Scientist: The target is a flavin reductase from Micromonospora, possibly just one domain: MWTCDACGRDWPCPATRATPTDAARRATLIPEFSRITRRAIRDLRGRPGGPDPIAIVRRFLWFLPLTDEEARAVALRLR

The starting binder is an antibody Fv: VH: EVQLLESGGGLVQPGGSLRLSCAASGFTSFILFMMWVRQAPGKGLEWVSGIPFFASTPVYADSVKGRFTISRDNSKNTLYLQMNSLRAEDTAVYYCAYPDDNFDVGGIMNIWGQGTMVTVSS VL: DIQMTQSPSTLSASVGDRVTITCRASQSIGNYLAWYQQKPGKAPKLLIYKASTLKSGVPSRFSGSGSGTEFTLTISSLQPDDFATYYCQQYYSLYTFGQGTKVEIK

Predicted starting complex, target first:
Amino acid sequence: MWTCDACGRDWPCPATRATPTDAARRATLIPEFSRITRRAIRDLRGRPGGPDPIAIVRRFLWFLPLTDEEARAVALRLR
Amino acid sequence: EVQLLESGGGLVQPGGSLRLSCAASGFTSFILFMMWVRQAPGKGLEWVSGIPFFASTPVYADSVKGRFTISRDNSKNTLYLQMNSLRAEDTAVYYCAYPDDNFDVGGIMNIWGQGTMVTVSS
Amino acid sequence: DIQMTQSPSTLSASVGDRVTITCRASQSIGNYLAWYQQKPGKAPKLLIYKASTLKSGVPSRFSGSGSGTEFTLTISSLQPDDFATYYCQQYYSLYTFGQGTKVEIK
Repeated sequence: MWTCDACGRDWPCPATRATPTDAARRATLIPEFSRITRRAIRDLRGRPGGPDPIAIVRRFLWFLPLTDEEARAVALRLR
Repeated sequence: EVQLLESGGGLVQPGGSLRLSCAASGFTSFILFMMWVRQAPGKGLEWVSGIPFFASTPVYADSVKGRFTISRDNSKNTLYLQMNSLRAEDTAVYYCAYPDDNFDVGGIMNIWGQGTMVTVSS
Repeated sequence: DIQMTQSPSTLSASVGDRVTITCRASQSIGNYLAWYQQKPGKAPKLLIYKASTLKSGVPSRFSGSGSGTEFTLTISSLQPDDFATYYCQQYYSLYTFGQGTKVEIK
């Protein structure tokens, strides 16, 4: 579920994350990926040694230039 | 049951201002994204504006940029649309809408209010 | 801006008919396409999202198909409750509705 079928790496894969986005595309990405991030926080934090919620937010909301403080606030809101 | 209720519509002269409100109730989870959509009498649907919960990036249709401002008060679960410099072509029923957190897909309009009428006329 | 063009604008049909409405995007939108039904004086109702996924509670006579730039809504056997206006909507880059298709009783 959280790996890319095409490259075998963590989803979203590096090619996807490198693709530039404009404001109009980001507007539709935000609701979609906020939902995905909420699911990922629940799925990935349920295990011992799971990734920090800030890291999850940065991974799945990669198109937003968030500080650590902002990413923490987003992670708390998405729980 | 989730409900959206718009208010603040009415009759206003060209160049005037109105502020629309959308009260949300019955939610069991946090609202991630909210939108305004309008429909002129006898015409089709037109998306107006949207705002995410971390509100630094509201978005607008070109037809309203610079005149309308979307905002939200998360403590009241309320969405606002400040409409300035109103024109006759802004006459429409205004709906608030959102994709519902429990939906598998973001960016669609699953939950709609009943609408509030804005009439811009001399 | 992605333009959405629906056809036909108006369609006359009888109960029991198979109805097909088409929607064309000015550029590829993948499967980021929704269909809505609206009756006079009411808010729109979501029928289909992701081009072909039927929303829970929507009758199975409704189906959607297509990807990229060409999309179709089909009602397999028209019922009295289906006389309404139908809108497609892209949600790939901002949000744009088609002009609508009114389905009227023949």

What does the site look like?

Colleague: It is mostly helical. Ile30, Pro31, Val74, Leu78 and the loop residue Leu64 offer nonpolar surface among Glu32 and several arginines. Numbering runs sequentially along each chain; binder residues are marked heavy or light, and the rest are the target's. Nothing here has been made or assayed, so structures and outcomes alike are computed.

Scientist: The first variant takes heavy phenylalanine 30 to lysine and phenylalanine 33 to proline. The rings rest on Arg77 and Pro31, respectively. Is it expected to keep, gain or lose binding?

Colleague: Likely to lose a great deal, with no reliable binding pose. Lysine may repel Arg77, and proline may distort its loop.

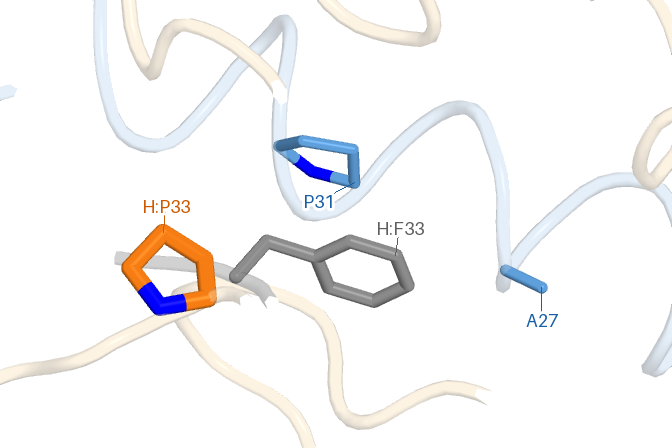
Heavy phenylalanine 33 to proline, overlaid on the parent's pose near Ala27 and Pro31, with the old side chain gray, the new orange and target residues blue. Throughout, dashed lines are the polar contacts of just the one model drawn; the text goes by what most predictions agree on, which may be fewer bonds.

Scientist: What happens to affinity with heavy phenylalanine 30 to glycine, heavy phenylalanine 53 to proline and light tyrosine 32 to arginine? Heavy Phe53 covers Val74, Arg77 and Leu78; light Tyr32 hydrogen-bonds to Glu32.

Colleague: Predicted affinity holds steady, so the parent sequence stays. The pose shifts, with heavy Pro53 meeting Ile30 and heavy Phe54 taking over Arg77 and Leu78. Light Arg32 forms a salt bridge with Glu32 but approaches Arg25, so attraction and repulsion may cancel.

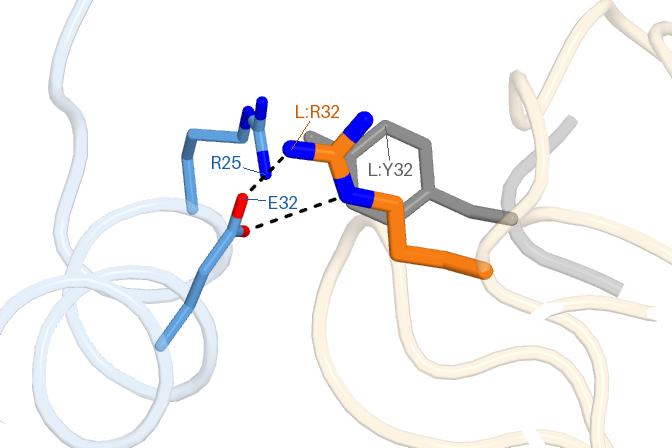
Light tyrosine 32 to arginine, with Arg25 and Glu32.

Scientist: Would heavy aspartate 104 to tryptophan, heavy glycine 106 to tyrosine and light leucine 94 to glutamate strengthen the grip? The first two graze Arg35 and Glu32; the leucine lies against Ala24, bonded backbone to backbone.

Colleague: No, the modelled grip weakens sharply, and no convincing pose emerges. Large rings may crowd the helix, while glutamate seems ill suited to nonpolar Ala24.

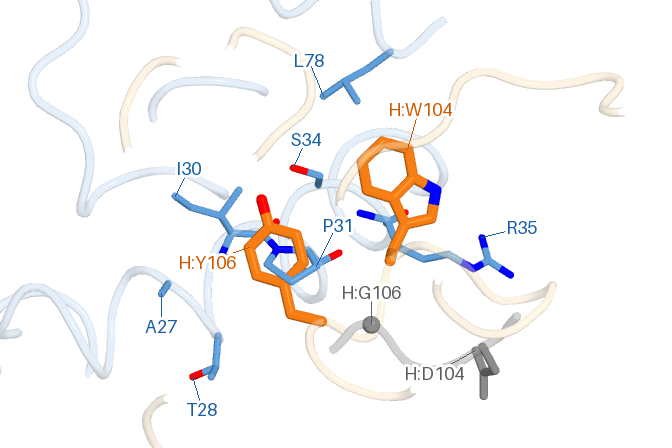
Heavy aspartate 104 to tryptophan and glycine 106 to tyrosine, overlaid on the parent's pose near Pro31, Ser34 and Arg35.

Scientist: Tighter or looser after heavy phenylalanine 30 to asparagine, phenylalanine 54 to leucine and threonine 57 to tyrosine? Heavy Phe30 meets Arg77, heavy Phe54 covers Ile30, Leu64 and Val74, and heavy Thr57 skims Ile30.

Colleague: Tighter, by prediction, and this becomes the parent sequence. Heavy Asn30 hydrogen-bonds to Arg77's backbone and, through its own backbone, to Arg38. Heavy Leu54 retains Val74, while heavy Tyr57 takes over Ile30 and Leu64. Adding polar bonds while keeping that patch covered plausibly explains the gain.

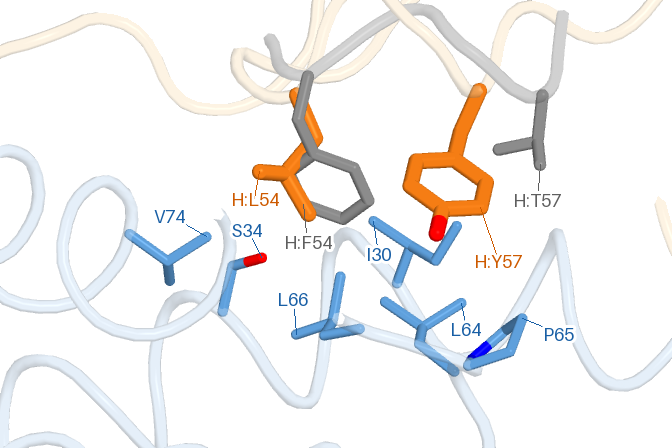
Heavy phenylalanine 54 to leucine and threonine 57 to tyrosine, with Ile30, Leu64 and Val74.

Scientist: Would heavy phenylalanine 53 to arginine, heavy proline 99 to phenylalanine and light tyrosine 92 to threonine make the binder better? Heavy Phe53 now also touches Ser34, the proline has no lasting contact, and the tyrosine lies along Arg25.

Colleague: Probably not; it looks far worse, without a credible pose. Arginine may fit badly among Val74, Leu78 and positive Arg77, though any of these substitutions could be responsible.

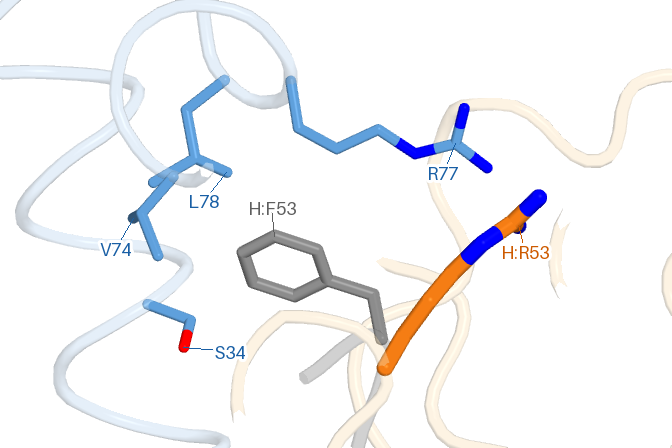
Heavy phenylalanine 53 to arginine, with Val74, Arg77 and Leu78.

Scientist: Should binding be kept, gained or lost with heavy leucine 32 to isoleucine, phenylalanine 33 to alanine and phenylalanine 53 to proline? The leucine contacts Ser34, Arg35 and Arg38; the rings cover Pro31 and the Leu78 patch.

Colleague: Likely lost, heavily, with no dependable pose. Proline was tolerated at heavy 53 earlier, so suspicion leans toward uncovering Pro31 or reshaping heavy 32.

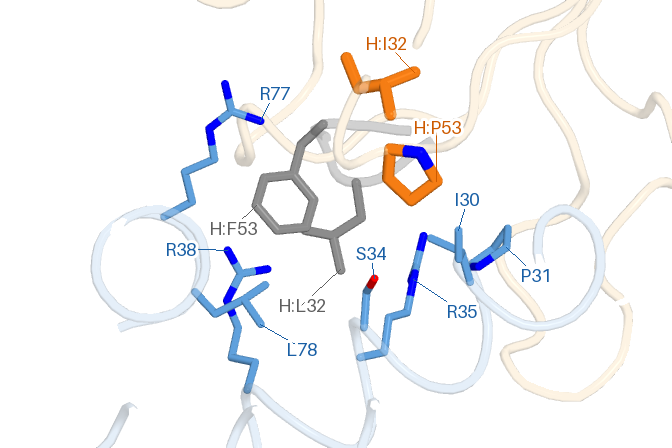
Heavy phenylalanine 53 to proline and leucine 32 to isoleucine, with Ser34, Arg35 and Leu78.

Scientist: How does affinity respond to heavy phenylalanine 53 to isoleucine, heavy aspartate 101 to isoleucine and light leucine 94 to tyrosine? Besides that ring's patch, the aspartate brushes Arg35 and Arg38, and the leucine meets Ala24 and Thr28.

Colleague: It is expected to hold steady, and the parent sequence stands. Heavy Ile53 keeps only Arg77, and heavy Ile101 makes no stable contact. Light Tyr94 spreads across Ala23, Ala24 and Ala27, perhaps compensating.

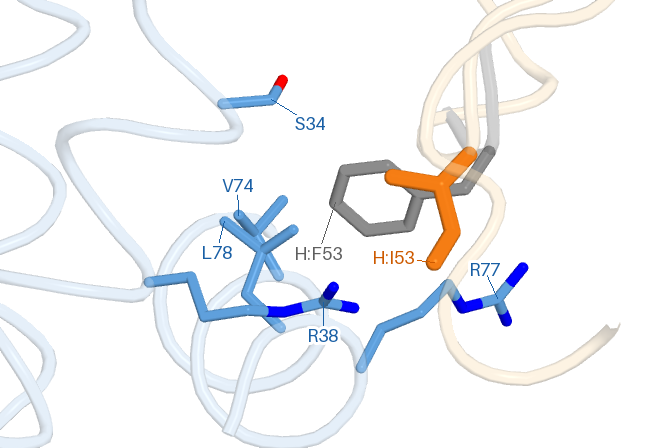
Heavy phenylalanine 53 to isoleucine, with Val74, Arg77 and Leu78.

Scientist: Would heavy asparagine 30 to glycine, heavy phenylalanine 53 to proline and light tyrosine 32 to arginine firm up the grip? They replace the bonds to Arg38 and Arg77 and the rings on Leu78 and Glu32.

Colleague: No, the predicted grip weakens. Heavy Pro53 still reaches Leu78, and light Arg32 again sits between Glu32 and Arg25. These same replacements were neutral before, but glycine now removes heavy Asn30's hydrogen bonds, a plausible cost.

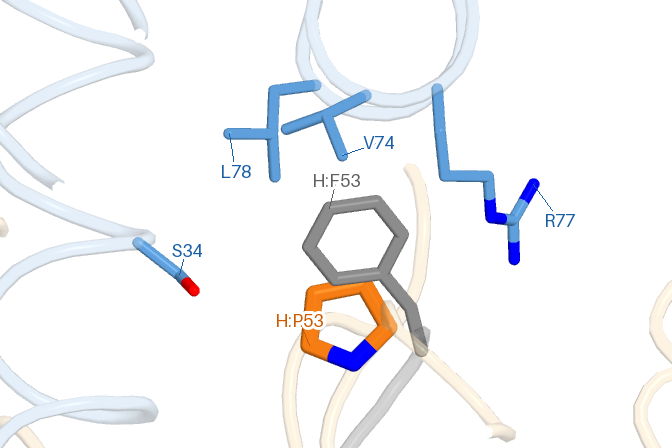
Heavy phenylalanine 53 to proline, with Ser34, Arg77 and Leu78.

Scientist: Tighter or looser with heavy phenylalanine 53 to tyrosine and light tyrosine 92 to methionine, whose present rings lie on the Leu78 patch and Arg25?

Colleague: Looser, in the model. Heavy Tyr53 keeps the patch but loses Ser34. Light Met92 keeps a backbone bond to Arg25 without packing against it, suggesting that a flat ring suits that arginine better.

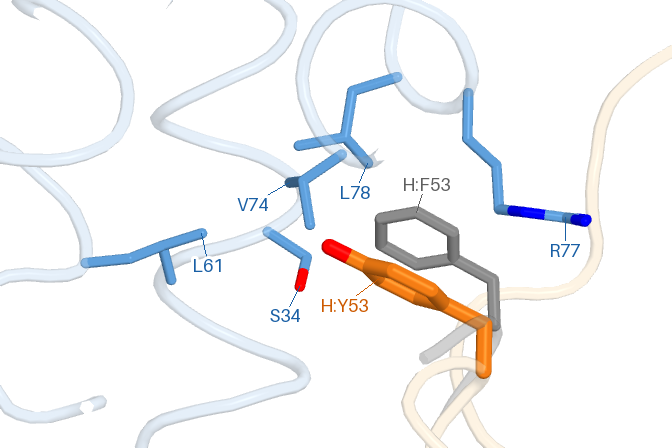
Heavy phenylalanine 53 to tyrosine, with Ser34, Val74 and Leu78.

Scientist: Would heavy leucine 32 to proline and tyrosine 57 to glutamine improve things? The leucine spans Ser34, Arg35 and Arg38; the tyrosine covers Ile30 and Leu64.

Colleague: Probably not; the prediction is far worse. Proline only skims Pro31 and Ser34, and glutamine hardly reaches Leu64. Losing packing in both places is the likely cause.

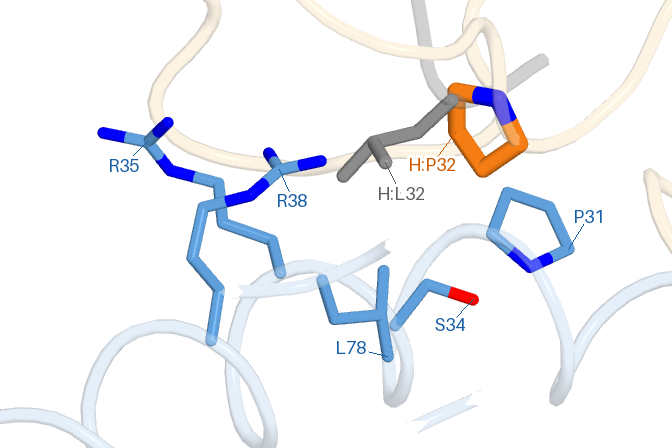
Heavy leucine 32 to proline, with Ser34, Arg35 and Arg38.

Scientist: Do you expect binding to stay, grow or shrink with heavy valine 59 to phenylalanine, phenylalanine 103 to glutamate and isoleucine 108 to alanine? The valine touches Ala27, the phenylalanine's backbone bonds to Arg35, and the isoleucine has no regular partner.

Colleague: Likely to grow, giving a new parent sequence. Heavy Phe59 spans Arg26, Ala27 and Ile30, and light Tyr95 gains a bond to Ala27's backbone. Heavy Glu103 merely grazes Arg35 and heavy Ala108 stays clear, so the broader ring is a plausible contributor, though never tried alone.

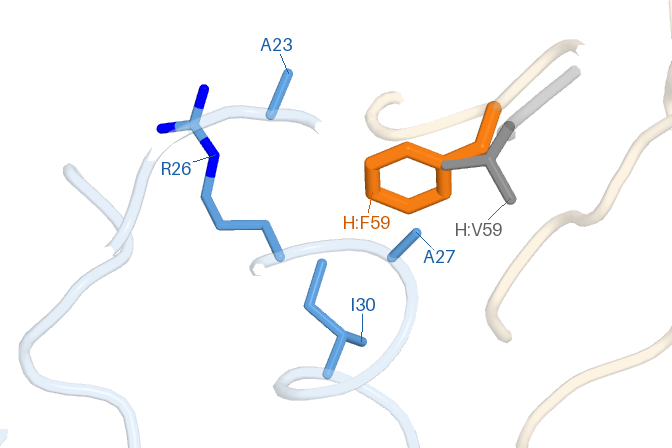
Heavy valine 59 to phenylalanine, with Arg26, Ala27 and Ile30.

Scientist: What happens to affinity with heavy alanine 55 to valine and valine 105 to threonine? Neither consistently touches the target.

Colleague: Computed affinity rises, and both enter the parent sequence. Heavy Val55 brushes Ile30, Leu64, Leu66 and Val74, while heavy Thr105 stays clear. Heavy Leu54 takes Arg77 and Leu78 from heavy Phe53, and light Lys50 gains a salt bridge with Glu32. The benefit may come from this resettling.

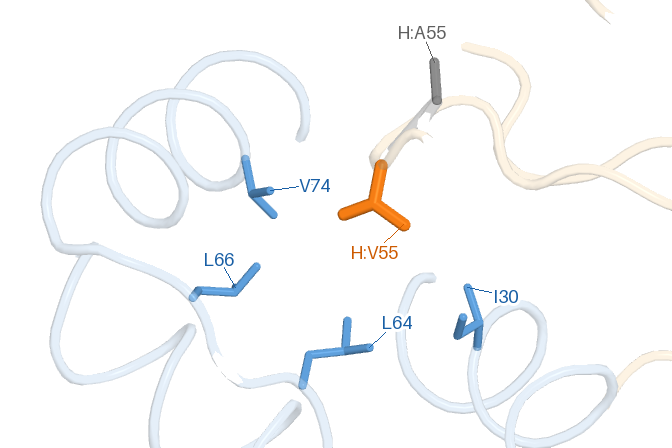
Heavy alanine 55 to valine, with Ile30, Leu64, Leu66 and Val74.

Scientist: Would heavy tyrosine 57 to phenylalanine and light tyrosine 95 to glycine strengthen the hold? The former now leans on Arg26; the latter covers Ala27 and Thr28 and bonds to Ala27's backbone.

Colleague: No, it is predicted to weaken greatly. Heavy Phe57 contacts Leu64 instead, light Gly95 loses touch, and heavy Asn30's bonds disappear. Removing the light-chain ring may unseat the wider interface.

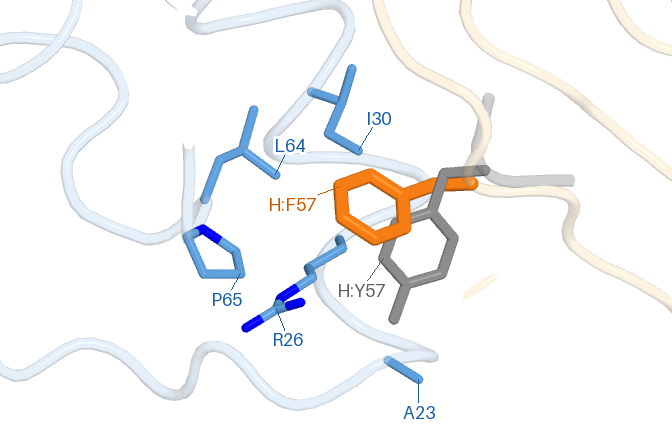
Heavy tyrosine 57 to phenylalanine, with Arg26, Ile30 and Leu64.

Scientist: Tighter or looser after heavy valine 55 to phenylalanine, light tyrosine 92 to glutamate and light leucine 94 to glutamate? These currently brush the Leu64 patch, lie along Arg25 and meet Ala24, respectively.

Colleague: Much looser, by prediction. Yet heavy Phe55 contacts Leu64 and Val74, light Glu92 forms a salt bridge with Arg25, and the backbone bonds survive. The contacts don't explain it; stripping water from the glutamates may be costly.

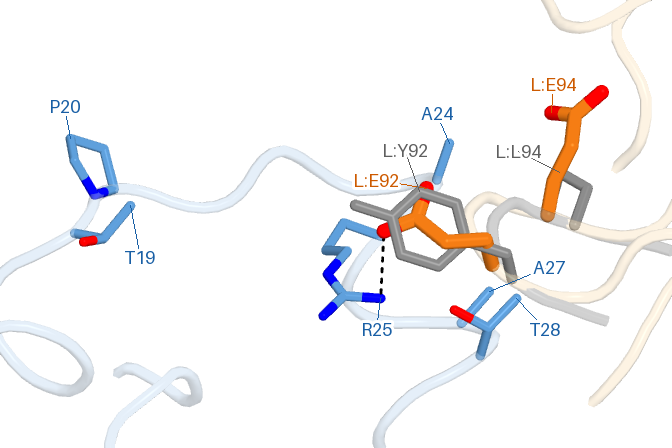
Light tyrosine 92 to glutamate and leucine 94 to glutamate, with Ala24, Arg25 and Thr28.

Scientist: Would heavy phenylalanine 59 to methionine, light leucine 94 to phenylalanine and light tyrosine 95 to aspartate make a better binder? Together the present residues cover Ala24, Arg26, Ala27, Thr28 and Ile30.

Colleague: Probably not; it looks much worse, lacking a trustworthy pose. A ring was tolerated at light 94 before, so losing the rings around Ala27 seems the likelier problem.

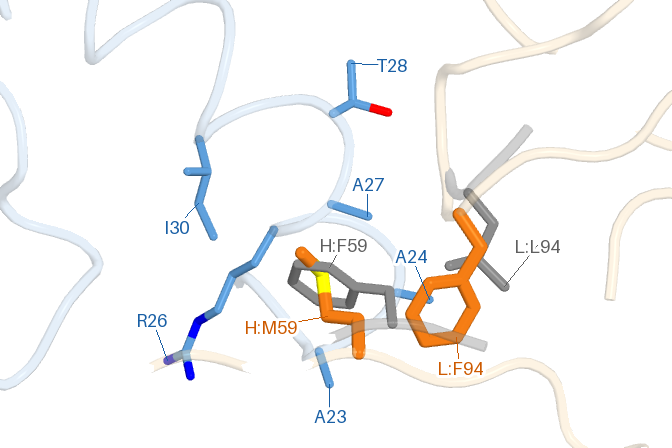
Light leucine 94 to phenylalanine and heavy phenylalanine 59 to methionine, with Ala24, Arg26 and Ala27.

Scientist: Is binding expected to persist, improve or decline with heavy asparagine 30 to tyrosine, heavy phenylalanine 59 to lysine and light tyrosine 32 to glutamate? Their partners include Arg38 and Arg77, Arg26 and Ala27, and Glu32, respectively.

Colleague: Likely to decline steeply; no clear pose forms. Lysine near Arg26 and glutamate near Glu32 would both bring like charges together, and heavy Asn30's bonds are put at risk.

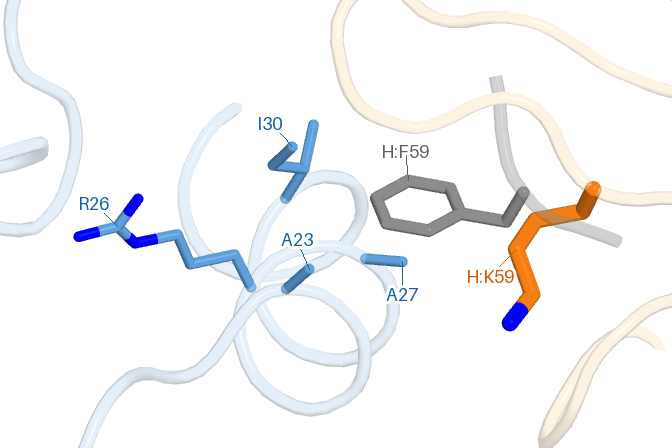
Heavy phenylalanine 59 to lysine, with Arg26, Ala27 and Ile30.

Scientist: Where does affinity go with heavy serine 29 to aspartate and glycine 106 to leucine? They just reach Arg38 and Glu32.

Colleague: Predicted affinity falls. Heavy Asp29 finds no partner, and heavy Asn30 loses its bond to Arg77. Heavy Leu106 presses on Glu32, possibly displacing light Lys50, whose salt bridge vanishes.

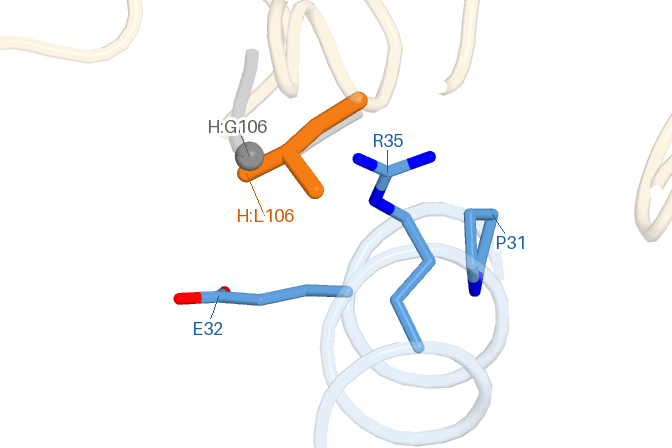
Heavy glycine 106 to leucine, with Pro31, Glu32 and Arg35.

Scientist: Which design comes out best?

Colleague: The parent sequence that gained heavy Val55 and Thr105, also carrying heavy Asn30, Leu54, Tyr57, Phe59, Glu103 and Ala108. Its modelled interface is confident, and its predicted binding far exceeds the starting design's: VH: EVQLLESGGGLVQPGGSLRLSCAASGFTSNILFMMWVRQAPGKGLEWVSGIPFLVSYPFYADSVKGRFTISRDNSKNTLYLQMNSLRAEDTAVYYCAYPDDNEDTGGAMNIWGQGTMVTVSS VL: DIQMTQSPSTLSASVGDRVTITCRASQSIGNYLAWYQQKPGKAPKLLIYKASTLKSGVPSRFSGSGSGTEFTLTISSLQPDDFATYYCQQYYSLYTFGQGTKVEIK

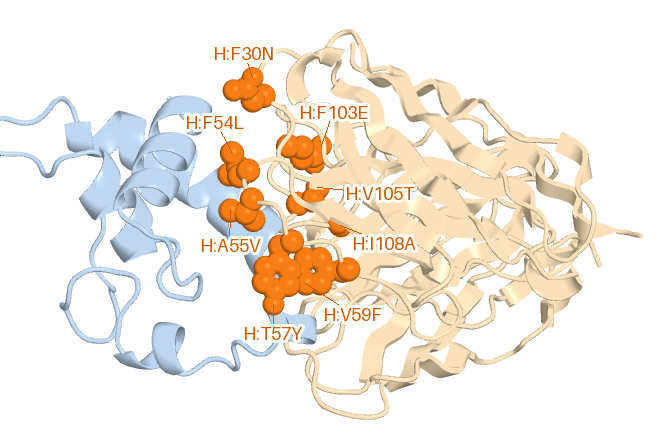
The final complex, with the target pale blue, the binder pale orange and substituted side chains as orange spheres.

Scientist: So what does this target want?

Colleague: The predictions favor aromatic rings along the helix: heavy Phe33 on Pro31, heavy Tyr57 and Phe59 around Arg26, light Tyr92 on Arg25 and light Tyr95 on Ala27 and Thr28. They favor leucines at heavy 32 and 54, against Ser34 and Leu78, and an uncharged side chain at light 94, by Ala24.

The polar partners are heavy Asn30 for Arg38 and Arg77, heavy Asp101 and Asp104 for Arg35, and light Tyr32 and Lys50 for Glu32. The predictions argue against like charges facing each other, bulk at heavy 106, and trading ring packing for charge, even when a salt bridge results. Since substitutions always come in groups, each single-position preference remains an inference.